# Minibinder variants against an Alistipes DUF1573 protein

The target is a DUF1573 domain-containing protein from Alistipes.

Target sequence: MKKIGMALLGCLLLSGAHAGKPAADEKGAHLRLEGTSWDFGDVPRRGGDLVHEFRFVNDGTAPLVLLRVVTSCSCLKASFSKRPVAPADSGVIRIVYEPHKSEPGTFNKVIQIYSNSVDGRDILTVQGNSIDGETPRKARAEREKVKNK

Starting minibinder sequence: QDPSGVSADTLYQAIAHLERMIESGRPFPDDSAEENQEIIELMRYYLEDVFEAELRRRGLPPDAGAQ

Every structure and outcome described here is a computed prediction rather than a laboratory measurement.

1. The binder mutations H17R/D31L are predicted to leave it holding the target far less tightly. In the starting design, H17 on the first helix lies against target N116 and hydrogen-bonds to its backbone. Binder D31, in the loop between the helices, hydrogen-bonds to target Y114 and forms a salt bridge with target R121. The double mutant cannot be placed reliably on the target, so there are no new contacts to interpret, and neither mutation can be blamed alone. The starting design remains the incumbent.

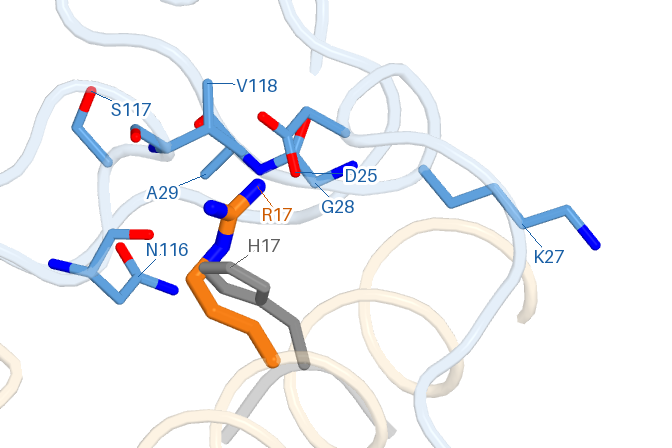
H17R laid onto the earlier design's pose near target N116, S117 and V118, with the old side chain gray, the new one orange and target residues blue. In every panel, a dashed line is a polar contact in that particular model; the text follows the consensus of the predictions, so the two can differ.

2. Bearing P3L, the binder is predicted to bind more strongly. P3, in its N-terminal loop, has no consistent partner, whereas leucine reaches target P63. The pose shifts, also bringing binder V6 against target P63 and binder V50 against target P84. A longer nonpolar side chain and a freer backbone plausibly help the binder cover these proline rings. P3L is carried forward.

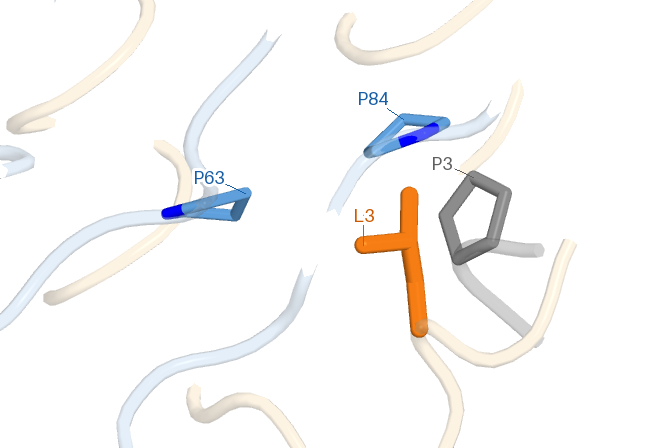
P3L with target P63 and P84.

3. In the presence of Q1W/F28L, modelled binding appears diminished. The incumbent's Q1 hydrogen-bonds to target R83, while tryptophan rests on target K82 instead. In the connecting loop, L28 keeps the phenylalanine's contacts with target Y114 and G120 but misses R121. Binder L3 and V6 also leave target P63, and binder D30 loses its salt bridge to target R121. Both loops seem to loosen, though the cost cannot be divided between the mutations. Neither is kept.

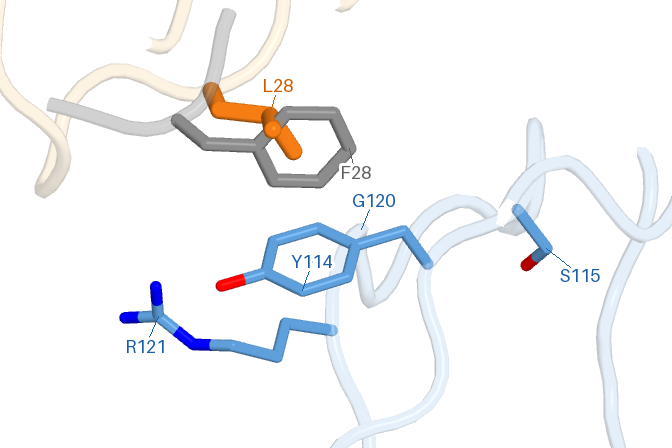
F28L beside target Y114, G120 and R121.

4. Predicted affinity following I39V turns out essentially unchanged. On the binder's second helix, I39 touches target Y114, and the shorter valine touches target R68 instead. One modest packing contact apparently substitutes for another, and the incumbent keeps its isoleucine.

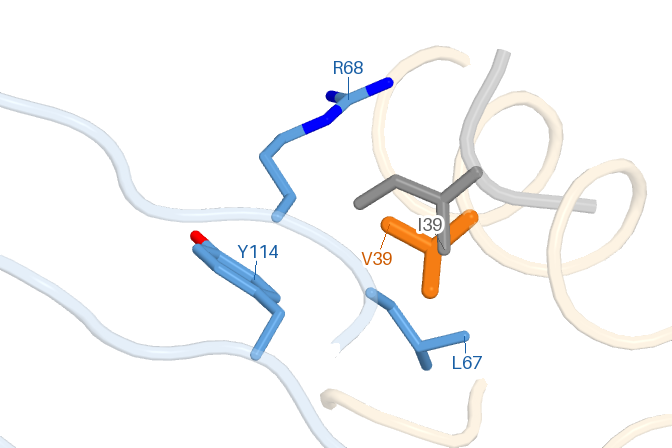
I39V with target L67, R68 and Y114.

5. According to the structural model, L3M/V50I leaves binding about where it was. Methionine in the N-terminal loop keeps the leucine's contact with target P63 and extends to target P84. On the second helix, however, I50 only grazes that same P84, which V50 sits against. A gain and a loss may cancel, or both may be unimportant. The incumbent stands.

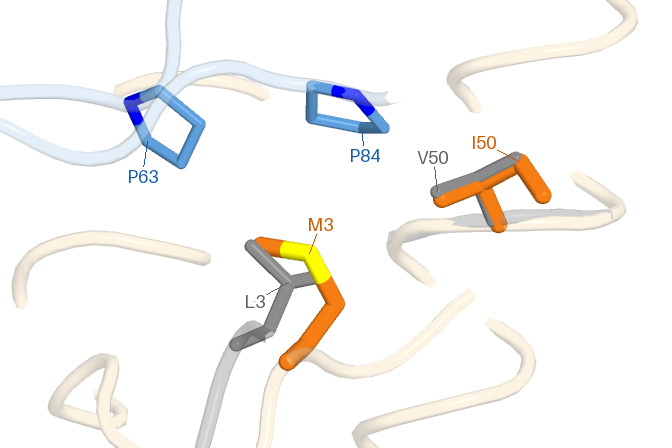
L3M and V50I with target P63 and P84.

6. E38G is expected to leave the binder bound about as tightly as before. E38, on its second helix, forms a salt bridge with target R68, which glycine scarcely reaches. The ion pair evidently adds little net stability, as often happens where water competes for surface charges. The mutation is not carried forward.

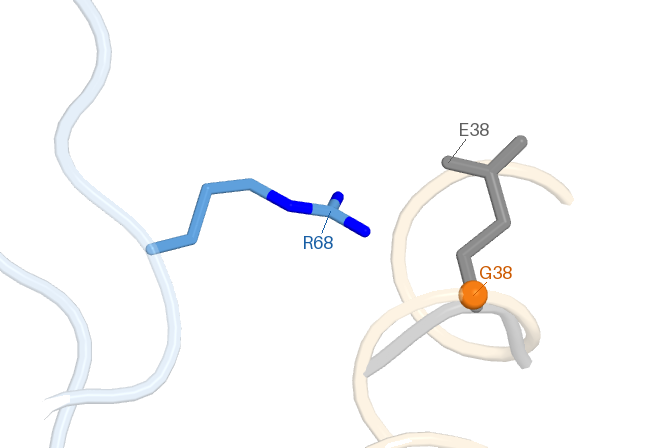
E38G opposite target R68.

7. With the A14K substitution, the binder is predicted to bind far more weakly. A14, on its first helix, only brushes target A62 and P63, and the lysine variant has no dependable bound pose. The likely reading is that the helix passes too close to this target loop to accommodate a long, charged side chain. A residue can make little contact and still be constrained in size. The alanine stays.

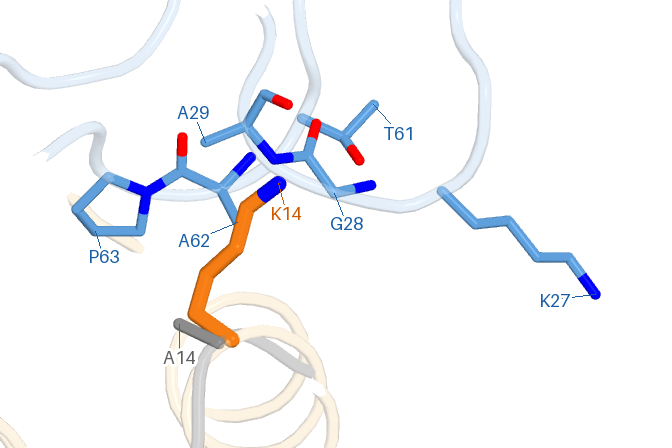
A14K laid onto the earlier design's pose, near target T61, A62 and P63.

8. With D31L as the only new mutation, modelled binding appears greatly enhanced. The binder gives up the aspartate's hydrogen bond to target Y114 and its salt bridge to target R121, and leucine simply lies against the tyrosine. The pose shifts too: binder Q1 meets target K82, and binder V6 moves onto target R83 and P84. Meanwhile binder L3 and V6 release target P63, and binder F28 releases target R121. One interpretation is that stripping water from a carboxylate beside the aromatic ring costs more than its polar contacts return. D31L joins P3L in the incumbent.

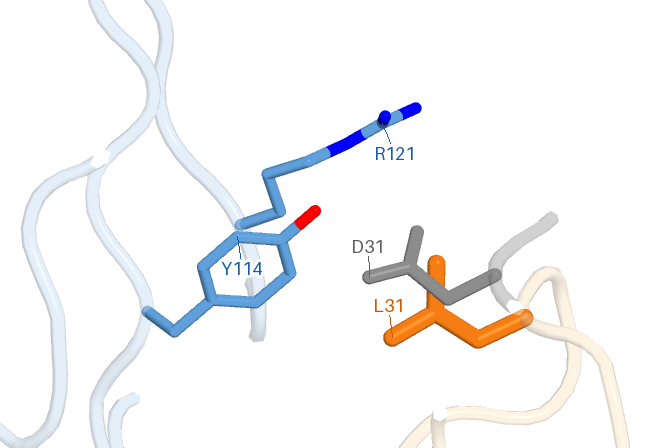
D31L with target Y114 and R121.

9. Computed affinity following T10S/H17R turns out higher. On the first helix, T10 rests on target P63, whereas serine hydrogen-bonds to the backbone of target T61. Binder H17 engages target N116, while the longer arginine bonds to the backbone of both N116 and S117, a job that suits its spread of donor groups. As the pose adjusts, binder Q13 gains a hydrogen bond to target T61, and binder D30 gains one to target Y114. Binder V6 returns to target P63 from R83 and P84, and binder Q1 leaves target K82. Both mutations are carried forward, with no way to separate their contributions. The incumbent now contains the pair that fares so poorly in round 1, so that pair's effect seems to depend on the background, here P3L and T10S.

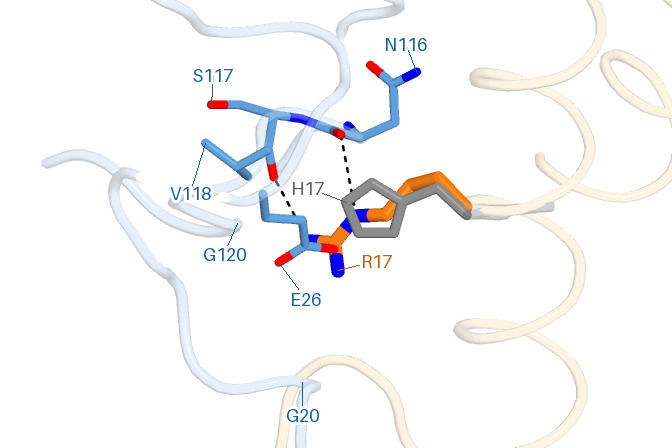
H17R with the old binder laid onto the new pose, near target E26, N116 and S117.

10. In the model, E52Q has no appreciable effect on binding. Neither glutamate nor glutamine at this position on the second helix keeps hold of any target residue, so removing the charge presumably alters little at the interface. The incumbent is retained.

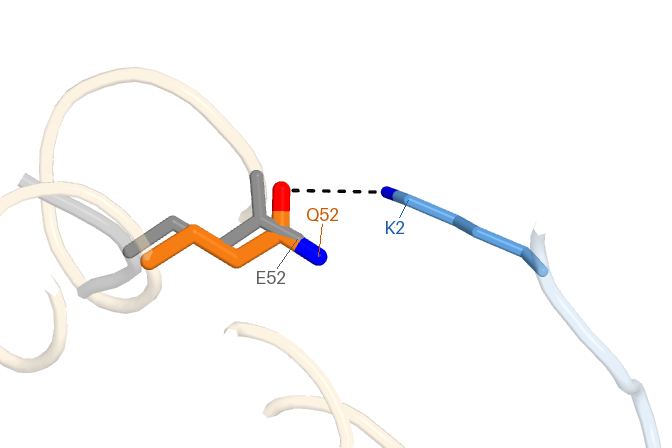
E52Q with target K2.

11. L31Y/I39D is predicted to leave the binder holding on less tightly. Tyrosine broadens the loop's contact from target Y114 to include R68 and V70. Aspartate trades the isoleucine's packing against target L67 and R68 for a salt bridge to R68, and binder D30 no longer lies against target Y114 and R121. A charge beside the nonpolar target L67 may be costly, or the bulky tyrosine may displace its neighbour. This round cannot tell which, and both mutations are dropped.

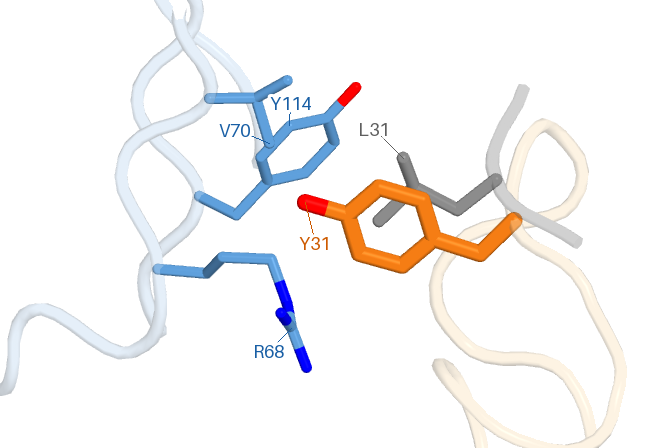
L31Y with target R68, V70 and Y114.

12. Carrying D30G, the binder is expected to bind much less strongly. In the incumbent's connecting loop, D30 sits against target Y114 and R121, hydrogen-bonding to the first and pairing with the charge of the second. With glycine, no trustworthy pose emerges. The aspartate probably anchors the loop, although the extra flexibility of glycine could also contribute to the loss. D30 stays.

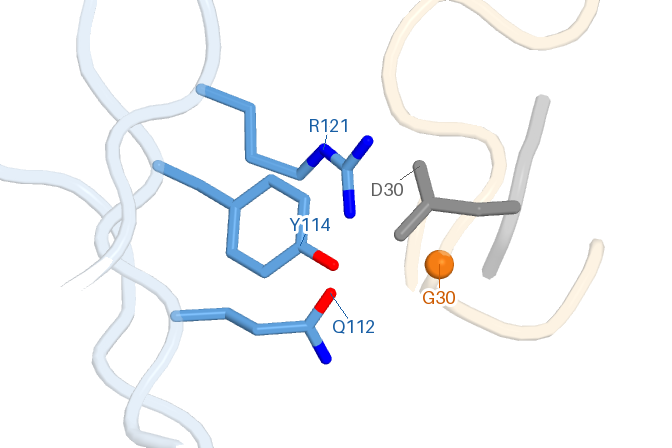
D30G laid onto the earlier design's pose, with target Q112, Y114 and R121.

13. In the presence of E35Y, predicted binding appears largely unaffected. E35, on the binder's second helix, hardly reaches target R68, while tyrosine settles against it. Binder V6 picks up target A86, and binder D30 gains a hydrogen bond to target Q112 but loses its packing against target R121. The added contacts bring no clear net benefit, and the incumbent stands.

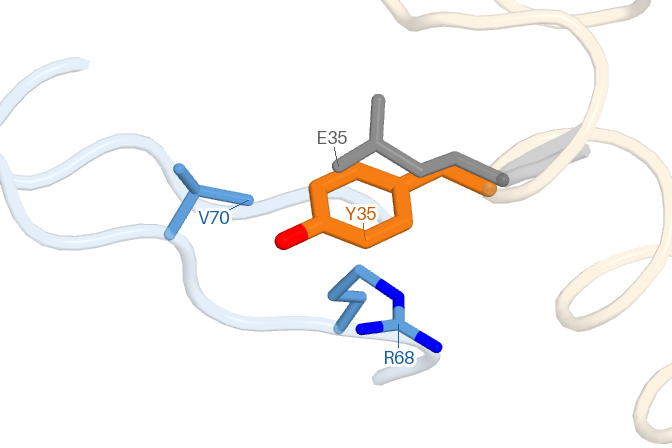
E35Y with target R68 and V70.

14. Modelled affinity following F28Y comes out about the same. Either ring in the connecting loop lies against target Y114 and G120. Tyrosine adds a hydrogen bond to the backbone of target S115 but gives up target L67, and binder V6 gains target A86. The new bond may only repay the cost of taking the hydroxyl out of water. Phenylalanine is retained.

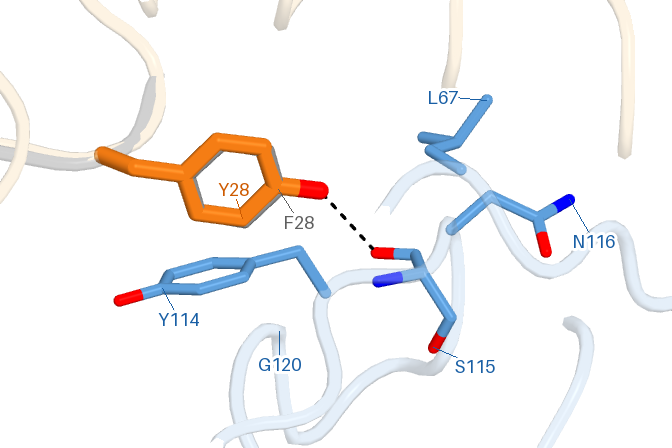
F28Y among target L67, Y114, S115 and G120.

15. According to the prediction, Q67L leaves binding essentially as it is. This is the binder's C-terminal residue, and it has no lasting contact with the target as either glutamine or leucine. A nonpolar side chain presumably gains nothing without a surface to cover, and the mutation is not kept.

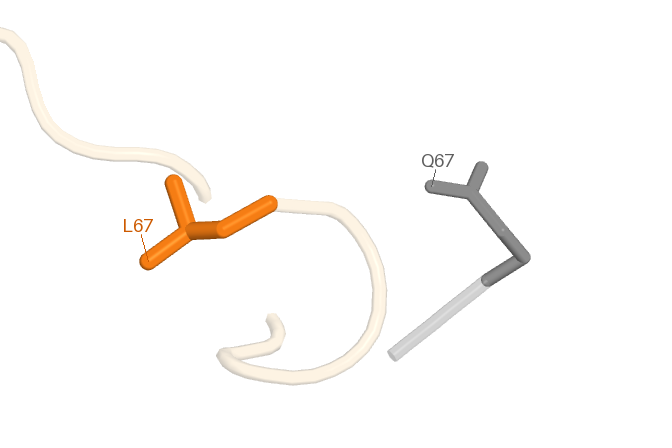
Q67L with the old binder laid onto the new pose and no target residue close enough to draw.

16. R17L/D30G is predicted to leave the binder far less tightly bound. Leucine cannot make the arginine's hydrogen bonds to the backbone of target N116 and S117, and glycine removes the carboxylate that engages target Y114 and R121. The variant finds no convincing position on the target. Since D30G alone causes a large loss in round 12, this says little about R17L itself. Neither mutation is carried forward.

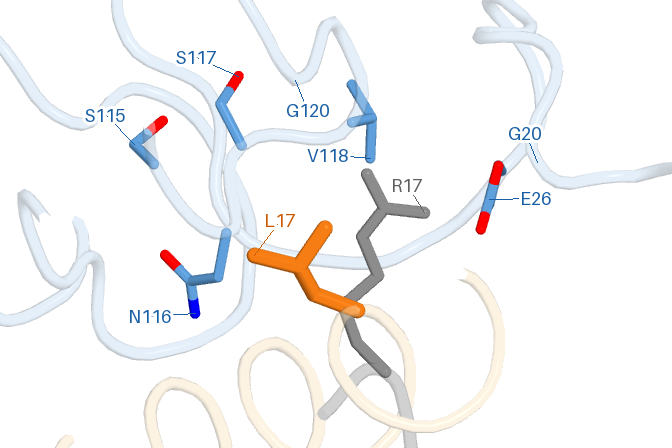
R17L laid onto the earlier design's pose, near target E26, N116 and S117.

17. Bearing L31R, the binder has about the same predicted binding strength. Arginine keeps the loop's contact with target Y114 and also reaches target V70, while binder Q1 comes against target R83. The arginine's aliphatic stem can probably stand in for leucine. That suggests the gain in round 8 owes more to replacing a short, acidic side chain than to leucine in particular. The incumbent keeps L31.

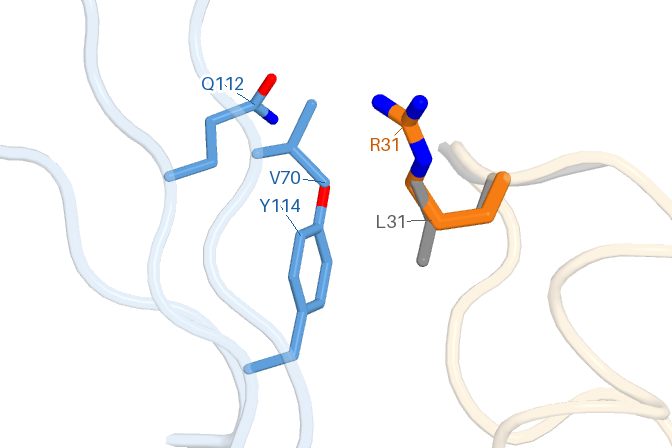
L31R with target V70, Q112 and Y114.

18. With L31I, computed binding again appears little changed. Isoleucine rests on target Y114 as leucine does, so this site seems indifferent to where the side chain branches. The incumbent is retained.

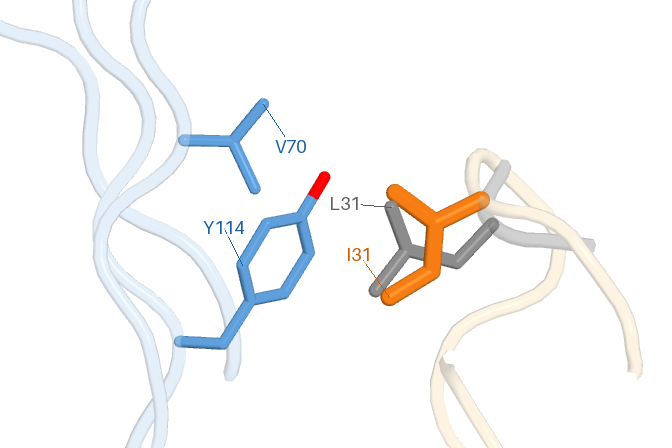
L31I with target V70 and Y114.

The best design overall is the incumbent from round 9, P3L/T10S/H17R/D31L. It is predicted to bind far better than the starting design, and its interface is modelled with confidence.

Final sequence: QDLSGVSADSLYQAIARLERMIESGRPFPDLSAEENQEIIELMRYYLEDVFEAELRRRGLPPDAGAQ

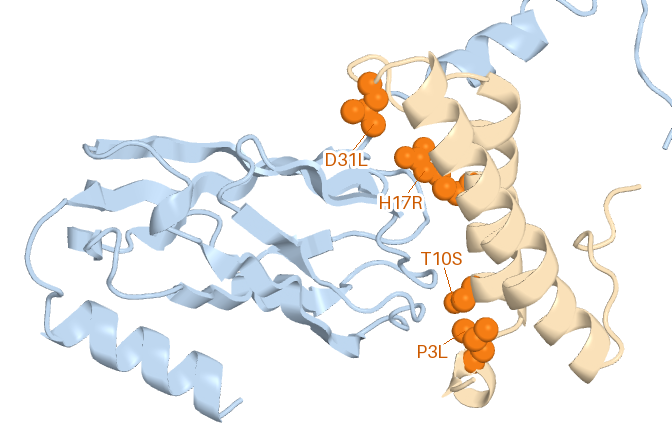
The whole final complex, with the target pale blue, the binder pale orange and the side chains that differ from the start as orange spheres.

The predictions favor a binder whose connecting loop covers target Y114. That means an aromatic ring at binder position 28, either phenylalanine or tyrosine, and an aspartate at 30 to engage target Y114 and R121. Position 31 does best with aliphatic carbon to lay against the ring, and leucine, isoleucine and arginine serve about equally.

On the first helix, the favored arrangement bonds to the target's backbone: binder S10 to target T61, and binder R17 to target N116 and S117, a benefit seen only with the two together. Alongside them, binder Q13 hydrogen-bonds to target G28 and T61, and binder R20 pairs with target E26. Position 14 is probably best kept small.

The remaining interface is largely nonpolar. Binder I39, L42, M43 and Y46 surround target L67, while binder V6, Y46 and F51 between them cover target P63, V65 and P84. Of these binder positions only 39 is varied, so the case for the others rests on their modelled contacts. Leucine is favored over proline at position 3, although it has no steady contact in the final pose.

The predictions argue most clearly against lysine at binder position 14, glycine at 30 and aspartate at 31, and also against the combinations Q1W/F28L and L31Y/I39D. The changes tried at 35, 38, 52 and 67 make little difference. Salt bridges need judging individually, since predicted binding collapses on replacing binder D30, holds on replacing E38 and rises sharply when D31 alone gives way to leucine.